Mutating an antibody Fv against a bacterial glutaredoxin

The starting design is an antibody Fv modelled on a glutaredoxin from Erythrobacteraceae, where it covers neighbouring helices and the loops beside them. Every complex described here is a computed model, and every outcome is a prediction, not a measurement.

Target sequence: MANVEIYTKDYCPYCHLAKSILRQHGADYNEHSLTEYPELFRDMVARADGRMTVPQIFIDGVPIGGADQLSTMEEQGKLKELLQRKQAA

Starting design: VH: EVQLVQSGAEVKKPGESLKISCKGSGYTLTYSIAGWVRQMPGKGLEWMGLIDPEEDKIEYSPSFQGQVTISADKSITTAYLQWSSLKASDTAMYYCARIWILRREFKMSWGQGTLVTVSS VL: DIVMTQTPLSSPVTLGQPASISCRSSQSLYEDDGNSQMSWLQQRPGQPPRLLIYEVGYRASGVPDRFSGSGAGTDFTLKISRVEAEDVGVYYCMQMYQGPLTFGGGTKVEIK

Backbone model:
């Protein structure tokens, strides 16, 4: 079971899309709301290689990108495996 | 094609309660955020708030926080706007909107509006 | 809250002539991929609003190509290349960059 984090803001359609995709695959994600915790903005930017927009998704600490990248992975059938995979021994 | 049908016009007195509805068709709620917009007579548009039915998350604009209740019933694809005690200043046209994204395209659909008249 | 300021308040236009509507935000609507979450709506007399333009410059489905949007940062423009009678109404900019969502005050386009 992968560790999923997502940075979001209120009133964000792309954030809604990303969370909907994750929920459809049964992912328990940790949501970091920049509306509630604006101080986390710098943390997001640093982890996302300088990207400043939401959403930003991380799976097992690896930056996935935003809703576009997540949607692409889902369309390619790769997301389910990534969310269910444990690191190979 | 998404269609939003709102409940009919209302004539109410101050102090009365009211719940108006916005039913979506040709579309599932699981991919949309519902919102309510007020337009006072002769005035512009004001966002009142949004609801994400999947998370049961409601985000009110500050001037409407505590003034109205926004809710949704996912099972019948319907969003609601409620007042516990209407004021004459609530006289306005109320629109619902649905917002979603399909293949990175931003989409928006609007209901026909519900005129609410509050007078003594 | 992000304040959206539209100018002009009223734009009387001769049929077939262009119209230009400006919208300014109180803070930058920055977007990493060059597209801000800023939209334009049209409200014809007696009708609900409809989406014209999303993400600054993309036309919504069914919107004629005489409508175009441009801008970046804090300054955005809606243009109608040749105004037709059906274009009469009030136009609103709207930002979805930061909650709460906010509209501009509206610009009335009318035929003179």
């Amino acid at each position: 079971m992968a560790n999923v984090e997502i940075y979001t803001k209120d009133y964000c359609p792309y954030c809604h899309l990303a969370k909907s995709i994750l929920r459809q695959h049964g992912a328990d994600y940790n949501e970091h709301s920049l509306t509630e915790y604006p101080e986390l903005f710098r943390d997001m930017v640093a982890r996302a290689d300088g990207r400043m927009t939401v959403p930003q998704i991380f799976i097992d600490g690896v930056p996935i990108g935003g809703a576009d990248q997540l949607s692409t992975m889902e369309e390619q059938g790769k997301l389910k495996e990534l969310l269910q995979r444990k690191q190979a021994a | 094609e998404v269609q939003l049908v709102q409940s009919g016009a209302e004539v109410k007195k101050p102090g009365e309660s009211l719940k108006i509805s916005c039913k979506g068709s040709g579309y599932t709620l699981t991919y949309s955020i519902a919102g309510w917009v007020r337009q006072m007579p002769g005035k512009g548009l004001e966002w009142m708030g949004l609801i994400d039915p999947e998370e049961d998350k409601i985000e009110y604009s500050p001037s409407f926080q505590g003034q109205v209740t926004i809710s949704a019933d996912k099972s019948i694809t319907t969003a609601y706007l409620q007042w516990s005690s209407l004021k004459a200043s609530d006289t306005a046209m109320y629109y619902c909107a649905r917002i979603w994204i399909l293949r990175r395209e931003f989409k928006m659909s609007w209901g026909q509006g519900t005129l609410v008249t509050v007078s003594s | 809250d992000i304040v959206m300021t539209q100018t002009p308040l009223s734009s009387p236009v001769t049929l077939g002539q262009p119209a230009s509507i400006s919208c300014r935000s109180s803070q930058s609507l920055y977007e990493d991929d060059g597209n801000s979450q800023m939209s334009w709506l049209q409200q014809r007399p007696g009708q609900p609003p409809r989406l014209l333009i999303y993400e600054v410059g993309y036309r919504a489905s069914g919107v004629p190509d005489r409508f175009s949007g441009s801008g970046a940062g804090t300054d955005f423009t809606l243009k109608i290349s040749r105004v037709e009678a059906e274009d009469v109404g009030v136009y609103y900019c709207m930002q979805m960059y930061q909650g709460p969502l906010t509209f501009g005050g509206g610009t009335k386009v009318e035929i003179k």

The prefixes H: and L: mark the antibody's heavy and light chains, and residues without a prefix belong to the target. Numbering runs sequentially along each chain and follows no antibody scheme.

At the centre of the starting interface, H:Ile33, H:Ile99 and L:Met96 gather around the target's Pro13, while H:Ile101 lies against Tyr14 and Leu17. Polar contacts surround this patch. CDR-H2 reaches Asp10, Tyr11, His16, Lys19 and Arg23, CDR-L1 meets the loop from Arg51 to Thr53, and H:Arg104 forms a salt bridge with Asp68. Each step is made on the best design so far, called the reference, and is compared with it.

Step 1. What does H:L50W do at a CDR-H2 position where leucine has no consistent contact with the target? Result: The variant is inferior by the score and is dropped. It cannot be placed reliably on the target, so its contacts are unknown. The much larger tryptophan may not fit beside the target's Tyr11 loop.

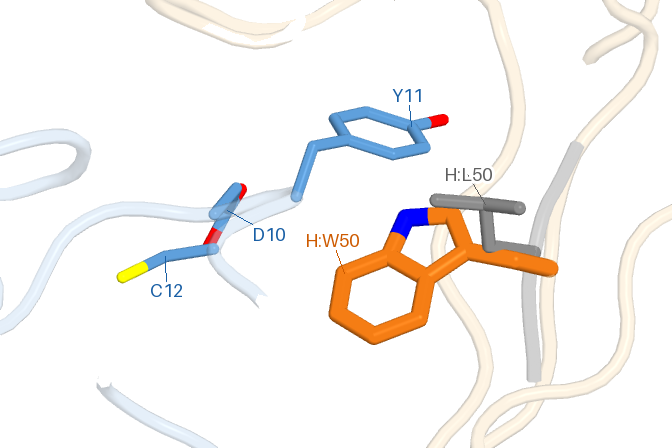
H:L50W overlaid near target Asp10, Tyr11 and Cys12, with the old side chain in gray, the new one in orange and target residues in blue. Here and below, any dashes link polar atoms that lie close in one sampled model; the text goes by what most predictions agree on, which may be fewer bonds.

Step 2. How does the design respond to H:T30S with H:E59N? The CDR-H1 threonine only grazes Ser20. The CDR-H2 glutamate rests against Tyr11 and the like-charged Asp10, and hydrogen-bonds to the Tyr11 backbone. Result: The pair is predicted to be damaging and is not kept. No dependable pose emerges. Asparagine may be too short for the backbone bond, though the two mutations cannot be judged separately.

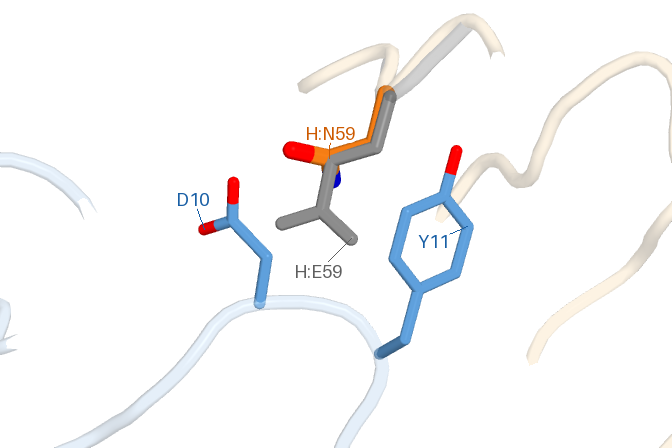
H:E59N overlaid beside target Asp10 and Tyr11.

Step 3. What if two acidic residues become hydrophobic, through H:E59I and L:D32I? H:Glu59 holds the Tyr11 backbone. L:Asp32, in CDR-L1, touches Arg51 and hydrogen-bonds to the Thr53 side chain and the backbone of Met52 and Thr53. Result: The reference stays, as this variant is inferior by the score. Its placement is uncertain, but isoleucine side chains cannot make these hydrogen bonds, and either loss could matter.

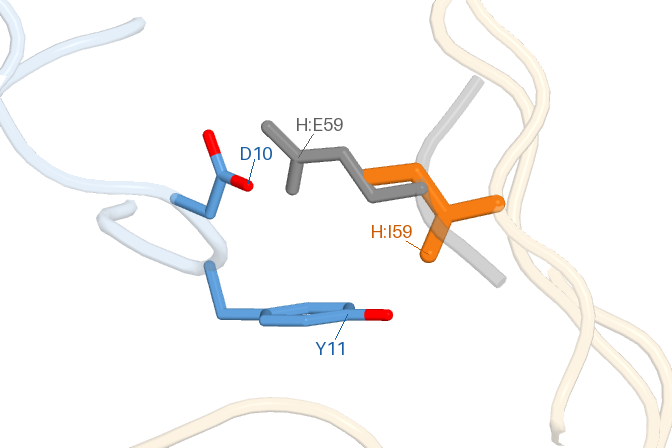
H:E59I with target Asp10 and Tyr11.

Step 4. How does H:L50Y fare, replacing the leucine that makes no lasting target contact? Result: It is predicted to be damaging, so leucine remains. As with tryptophan, the model finds no reliable pose, which suggests limited room for an aromatic ring.

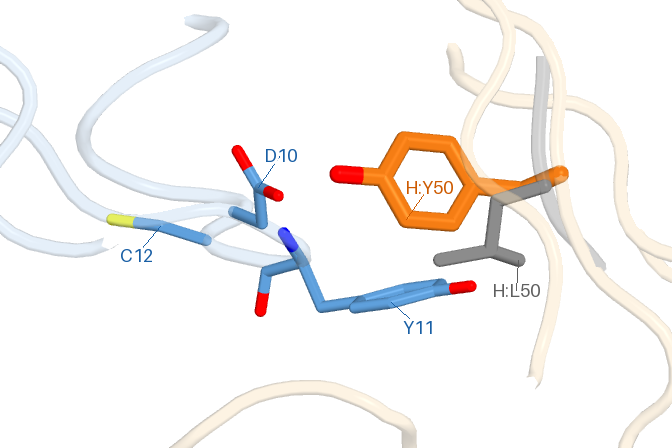
H:L50Y overlaid next to target Asp10, Tyr11 and Cys12.

Step 5. What comes of combining H:S32N and L:D32L? The CDR-H1 serine has no regular target partner, while the aspartate hydrogen-bonds to Met52 and Thr53. Result: The pair is predicted to be tolerated, about level with the reference, and is not adopted. H:Asn32 brushes Leu17, L:Leu32 lies against Arg51, and H:Glu54 gains a salt bridge to Arg23. The aspartate's bonds may be dispensable, or the new contacts may offset their loss.

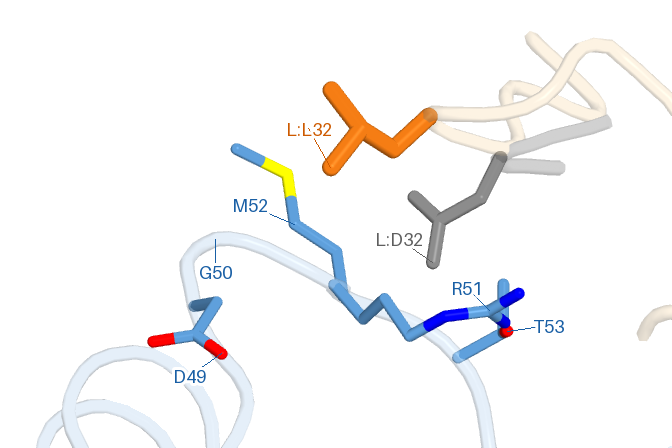
L:D32L beside the target stretch from Asp49 to Thr53.

Step 6. What is the effect of H:R103G, which removes a CDR-H3 arginine with no persistent target contact? Result: The variant is superior by the score and becomes the reference. Glycine sits lightly against Asp68, Ser71, Thr72 and Glu75. Elsewhere, H:Lys57 switches its salt bridge from Asp10 to Glu31, H:Asp52 loses its hydrogen bond to His16, and L:Asp33 is no longer close to the like-charged Asp68. A small, flexible residue may let CDR-H3 settle against this target helix.

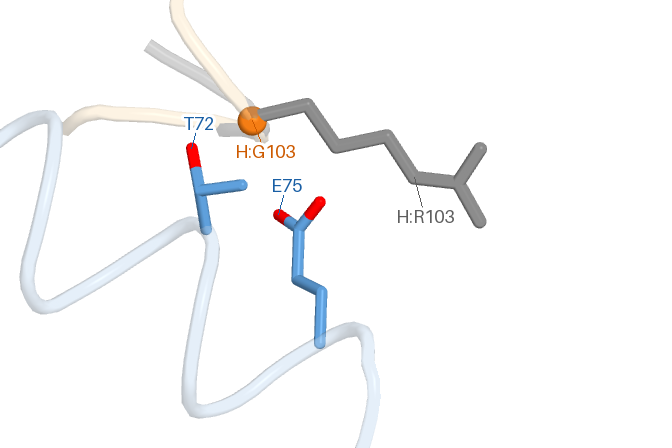
H:R103G overlaid near target Thr72 and Glu75.

Step 7. What happens when H:E59Q removes a charge next to Asp10? In the reference, the glutamate touches Asp10 and hydrogen-bonds to both His16 and the Tyr11 backbone. Result: The mutation is predicted to be damaging and is set aside. Glutamine keeps only the packing against Tyr11, and L:Asp32 loses a hydrogen bond to Thr53. The carboxylate's bonds appear to be worth more than any relief from repulsion.

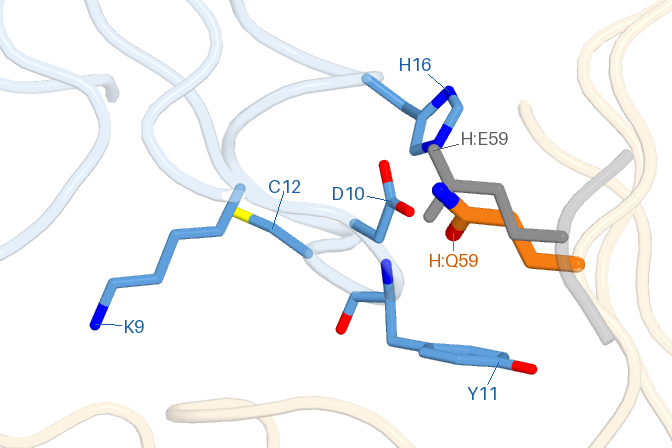
H:E59Q among target Lys9, Asp10, Tyr11, Cys12 and His16.

Step 8. How do H:D52E and L:Y30R act together? The CDR-H2 aspartate lies against His16, and the CDR-L1 tyrosine against Met52. Result: This variant is far inferior by the score and is discarded. Without a trustworthy pose, the cause stays open. The longer glutamate might crowd His16, or arginine might be repelled by the target's Arg51.

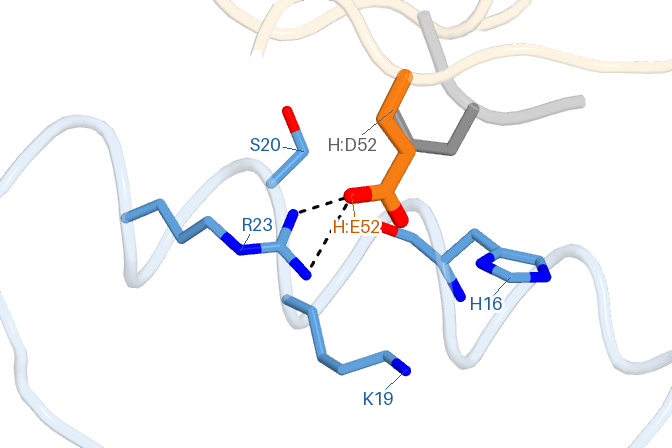
H:D52E with target His16, Lys19, Ser20 and Arg23.

Step 9. What about H:E59V with L:Y30N, replacing the glutamate bonded to Tyr11 and His16 and the tyrosine that covers Met52? Result: Together they are predicted to be severely damaging, and the reference stands. The binding geometry is unresolved. Valine cannot reproduce the glutamate's hydrogen bonds, and asparagine offers methionine little nonpolar surface, so both could contribute.

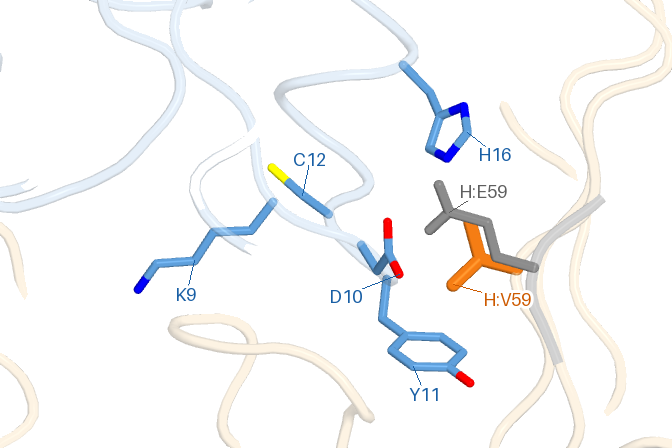
H:E59V overlaid near target Lys9 to Cys12 and His16.

Step 10. What does L:Q37R change, where a CDR-L1 glutamine leans on Tyr14? Result: The score is essentially unchanged, and the mutation is not carried forward. Arginine still meets Tyr14 and adds a hydrogen bond to the Val54 backbone, while H:Asp52 bonds to His16 and L:Glu31 to Thr53. These gains may be cancelled by the contacts lost between H:Lys57 and Glu31, H:Tyr60 and Tyr11, and L:Tyr30 and Met52.

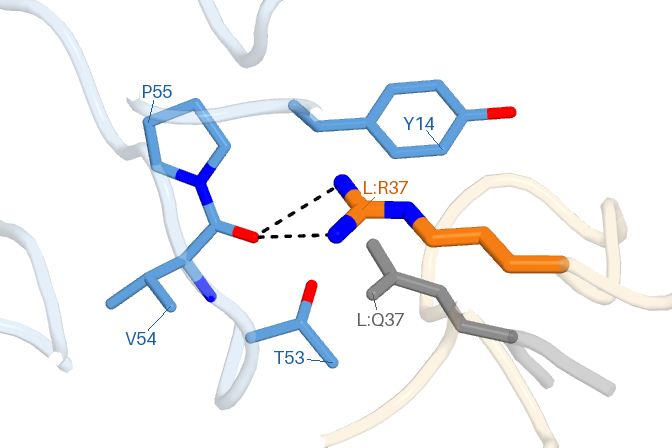
L:Q37R with target Tyr14, Thr53, Val54 and Pro55.

Step 11. What follows from H:I33E, at a CDR-H1 isoleucine nestled against Pro13, His16 and Leu17? Result: The variant is inferior by the score, and isoleucine is retained. No convincing pose is found. A likely reason is the cost of burying a charge against a largely nonpolar patch.

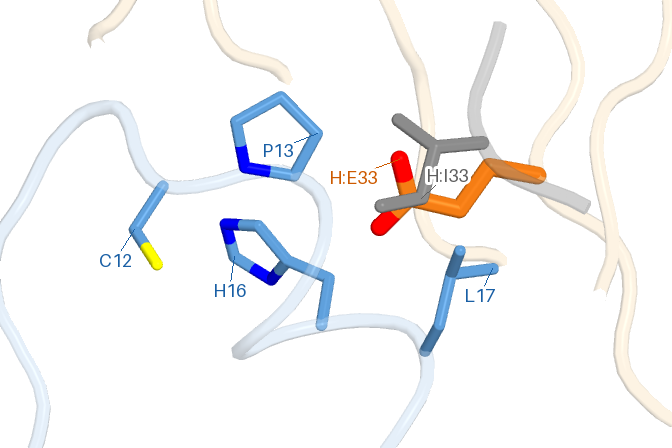
H:I33E facing target Cys12, Pro13, His16 and Leu17.

Step 12. How does H:L50Y behave in the current reference, where the leucine touches Tyr11? Result: Here it is predicted to be strongly damaging, and it is again left out. The variant has no well-defined placement. With leucine already reaching the target, a bulkier ring would plausibly push the surfaces apart.

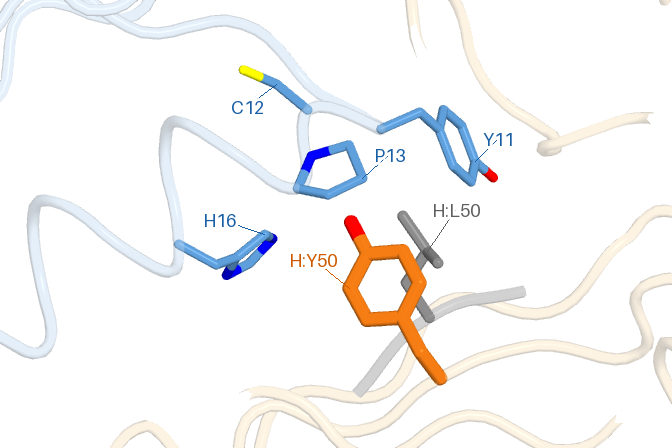
H:L50Y with target Tyr11, Cys12, Pro13 and His16.

Step 13. What does H:Y31H do to a CDR-H1 position whose tyrosine now rests on Ile21 and Gln24? Result: The mutation is predicted to be advantageous and joins H:R103G in the reference. Histidine both touches Gln24 and hydrogen-bonds to it. H:Asp52 and H:Glu55 gain bonds to His16, and H:Lys57 regains Asp10 and is no longer near Lys19, although H:Ile33 loses Leu17 and H:Glu55 loses Tyr29. The smaller polar ring may suit Gln24 and let CDR-H2 seat more favorably.

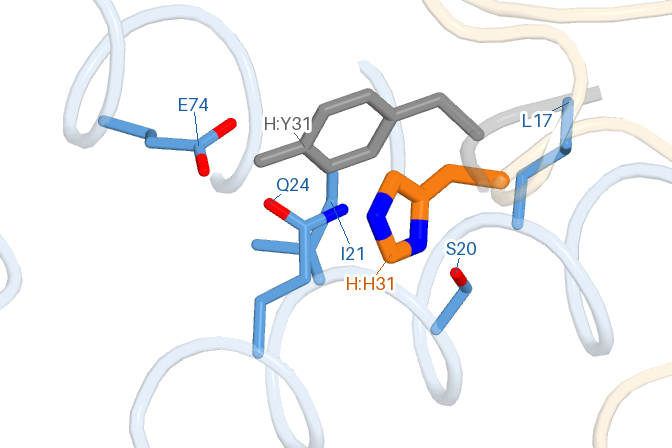
H:Y31H among target Leu17, Ser20, Ile21, Gln24 and Glu74.

Step 14. What is the joint effect of H:G103T and L:E55K? The glycine's backbone now hydrogen-bonds to Ser71, and the CDR-L2 glutamate bonds to Tyr14 while lying near the like-charged Asp68. Result: By the score the pair is far inferior, and neither is kept. Lysine forms a salt bridge with Asp68 and threonine skims Glu75, but both old hydrogen bonds disappear. H:Asp52 also parts from His16, and H:Ser61 loses a bond to Tyr11. The new charge pair apparently cannot repay these losses, though neither mutation can be blamed alone.

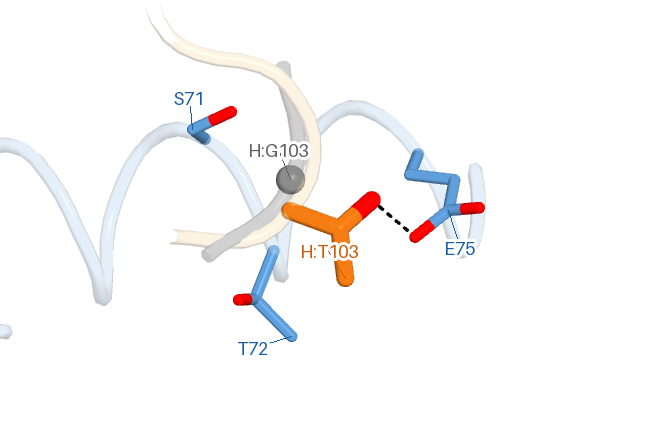
H:G103T beside target Ser71, Thr72 and Glu75.

Step 15. How does L:L101V affect a CDR-L3 position that contacts Tyr11 and Pro13? Result: It is predicted to be damaging, so leucine stays. Valine only just reaches Pro13, and H:Leu50 loses its packing against both target residues. Although L:Gly99 gains a backbone hydrogen bond to Tyr11, the shorter side chain seems to loosen the hydrophobic centre.

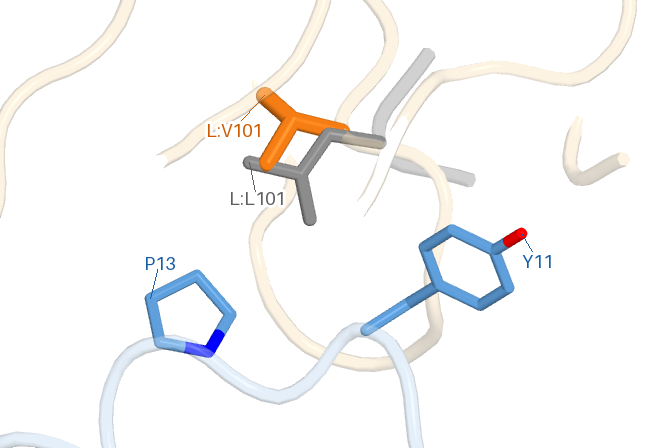
L:L101V with target Tyr11 and Pro13.

Step 16. What happens with L:M96G, at a CDR-L3 methionine now lying against Tyr14? Result: The variant is greatly inferior by the score and goes no further. Glycine makes only faint contact with Pro13, H:Asp52 loses its bond to His16, and L:Asp32 loses a salt bridge to Arg51. Removing the side chain probably leaves a cavity in the middle of the interface.

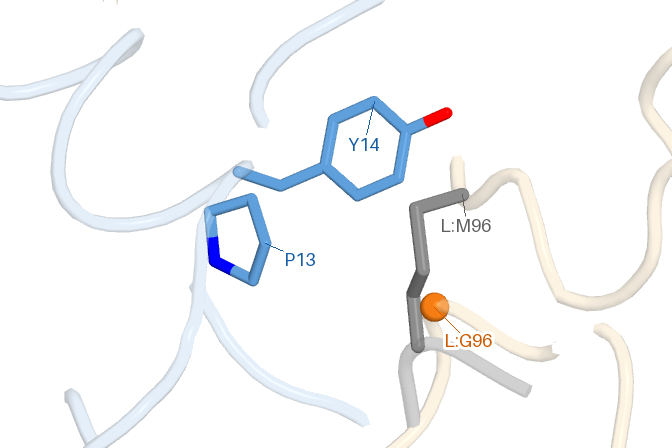
L:M96G next to target Pro13 and Tyr14.

Step 17. What do H:W100S and H:L102R do in CDR-H3? The tryptophan has only a glancing contact with Leu17, as does the leucine with Ser71 and Glu75. Result: The pair is predicted to be highly advantageous and gives the new reference. The new residues make the same light contacts, and L:Asp32 loses its salt bridge to Arg51, so the contacts do not explain the gain. Arginine may suit the acidic surroundings of Glu75, or serine may ease the loop's shape, but neither is tested alone.

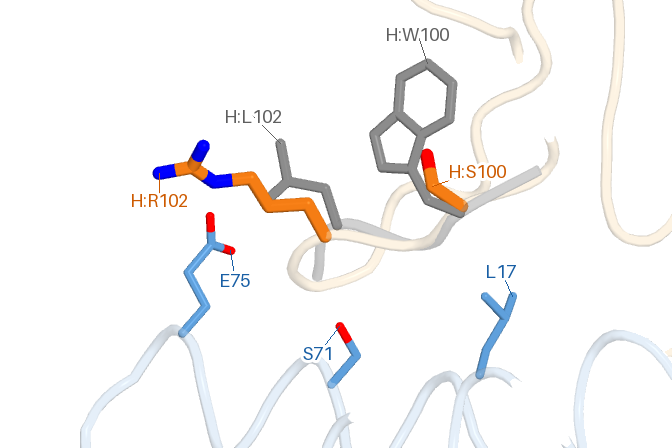
H:W100S and H:L102R with target Leu17, Ser71 and Glu75.

The best design overall carries H:Y31H, H:W100S, H:L102R and H:R103G, with the light chain unchanged. It is far superior to the start by the score, and its interface is predicted with confidence.

Final design: VH: EVQLVQSGAEVKKPGESLKISCKGSGYTLTHSIAGWVRQMPGKGLEWMGLIDPEEDKIEYSPSFQGQVTISADKSITTAYLQWSSLKASDTAMYYCARISIRGREFKMSWGQGTLVTVSS VL: DIVMTQTPLSSPVTLGQPASISCRSSQSLYEDDGNSQMSWLQQRPGQPPRLLIYEVGYRASGVPDRFSGSGAGTDFTLKISRVEAEDVGVYYCMQMYQGPLTFGGGTKVEIK

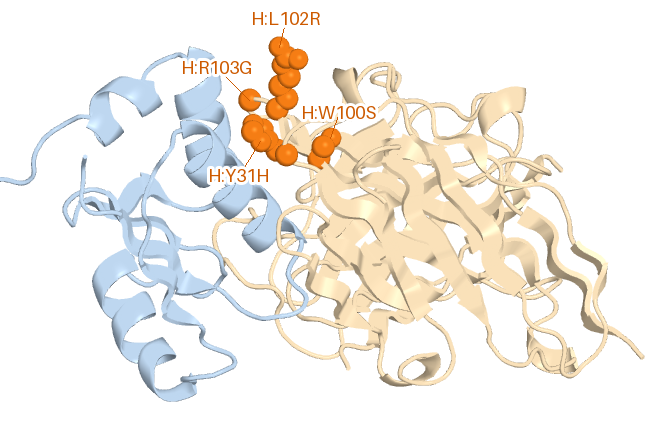
The whole final complex, with the target in pale blue, the binder in pale orange and the side chains that differ from the start as orange spheres.

What does this target want from a binder? The predictions favor a closely fitted hydrophobic centre around Tyr11, Pro13 and Tyr14, supplied by H:Ile33, H:Leu50, H:Ile99, H:Phe106, L:Met96 and L:Leu101. They argue against large aromatic rings at H:50, a negative charge at H:33, and shorter side chains at L:96 or L:101.

Around that centre, they favor polar partners of suitable reach. H:Asp52, H:Glu55 and H:Glu59 hydrogen-bond to His16, while H:Glu54, H:Glu55 and H:Lys57 pair with Arg23, Lys19 and Asp10, respectively. Glutamate is preferred at H:59 despite its closeness to Asp10, so a nearby like charge is not enough reason to remove it. Histidine at H:31 bonds to Ser20, Gln24 and Glu74 in the final model. On the light chain, L:Glu55 bonds to Tyr14, L:Glu31 and L:Asp33 pair with Arg51, and L:Tyr30 covers Met52.

Along the target helix from Ala67 to Glu75, the predictions favor a CDR-H3 with hydrophobic H:Ile101, glycine at H:103 and H:Arg104 opposite Asp68, together with the combination of H:Ser100 and H:Arg102. All the predicted gains come from adjusting the edges of the interface while keeping the residues at its centre.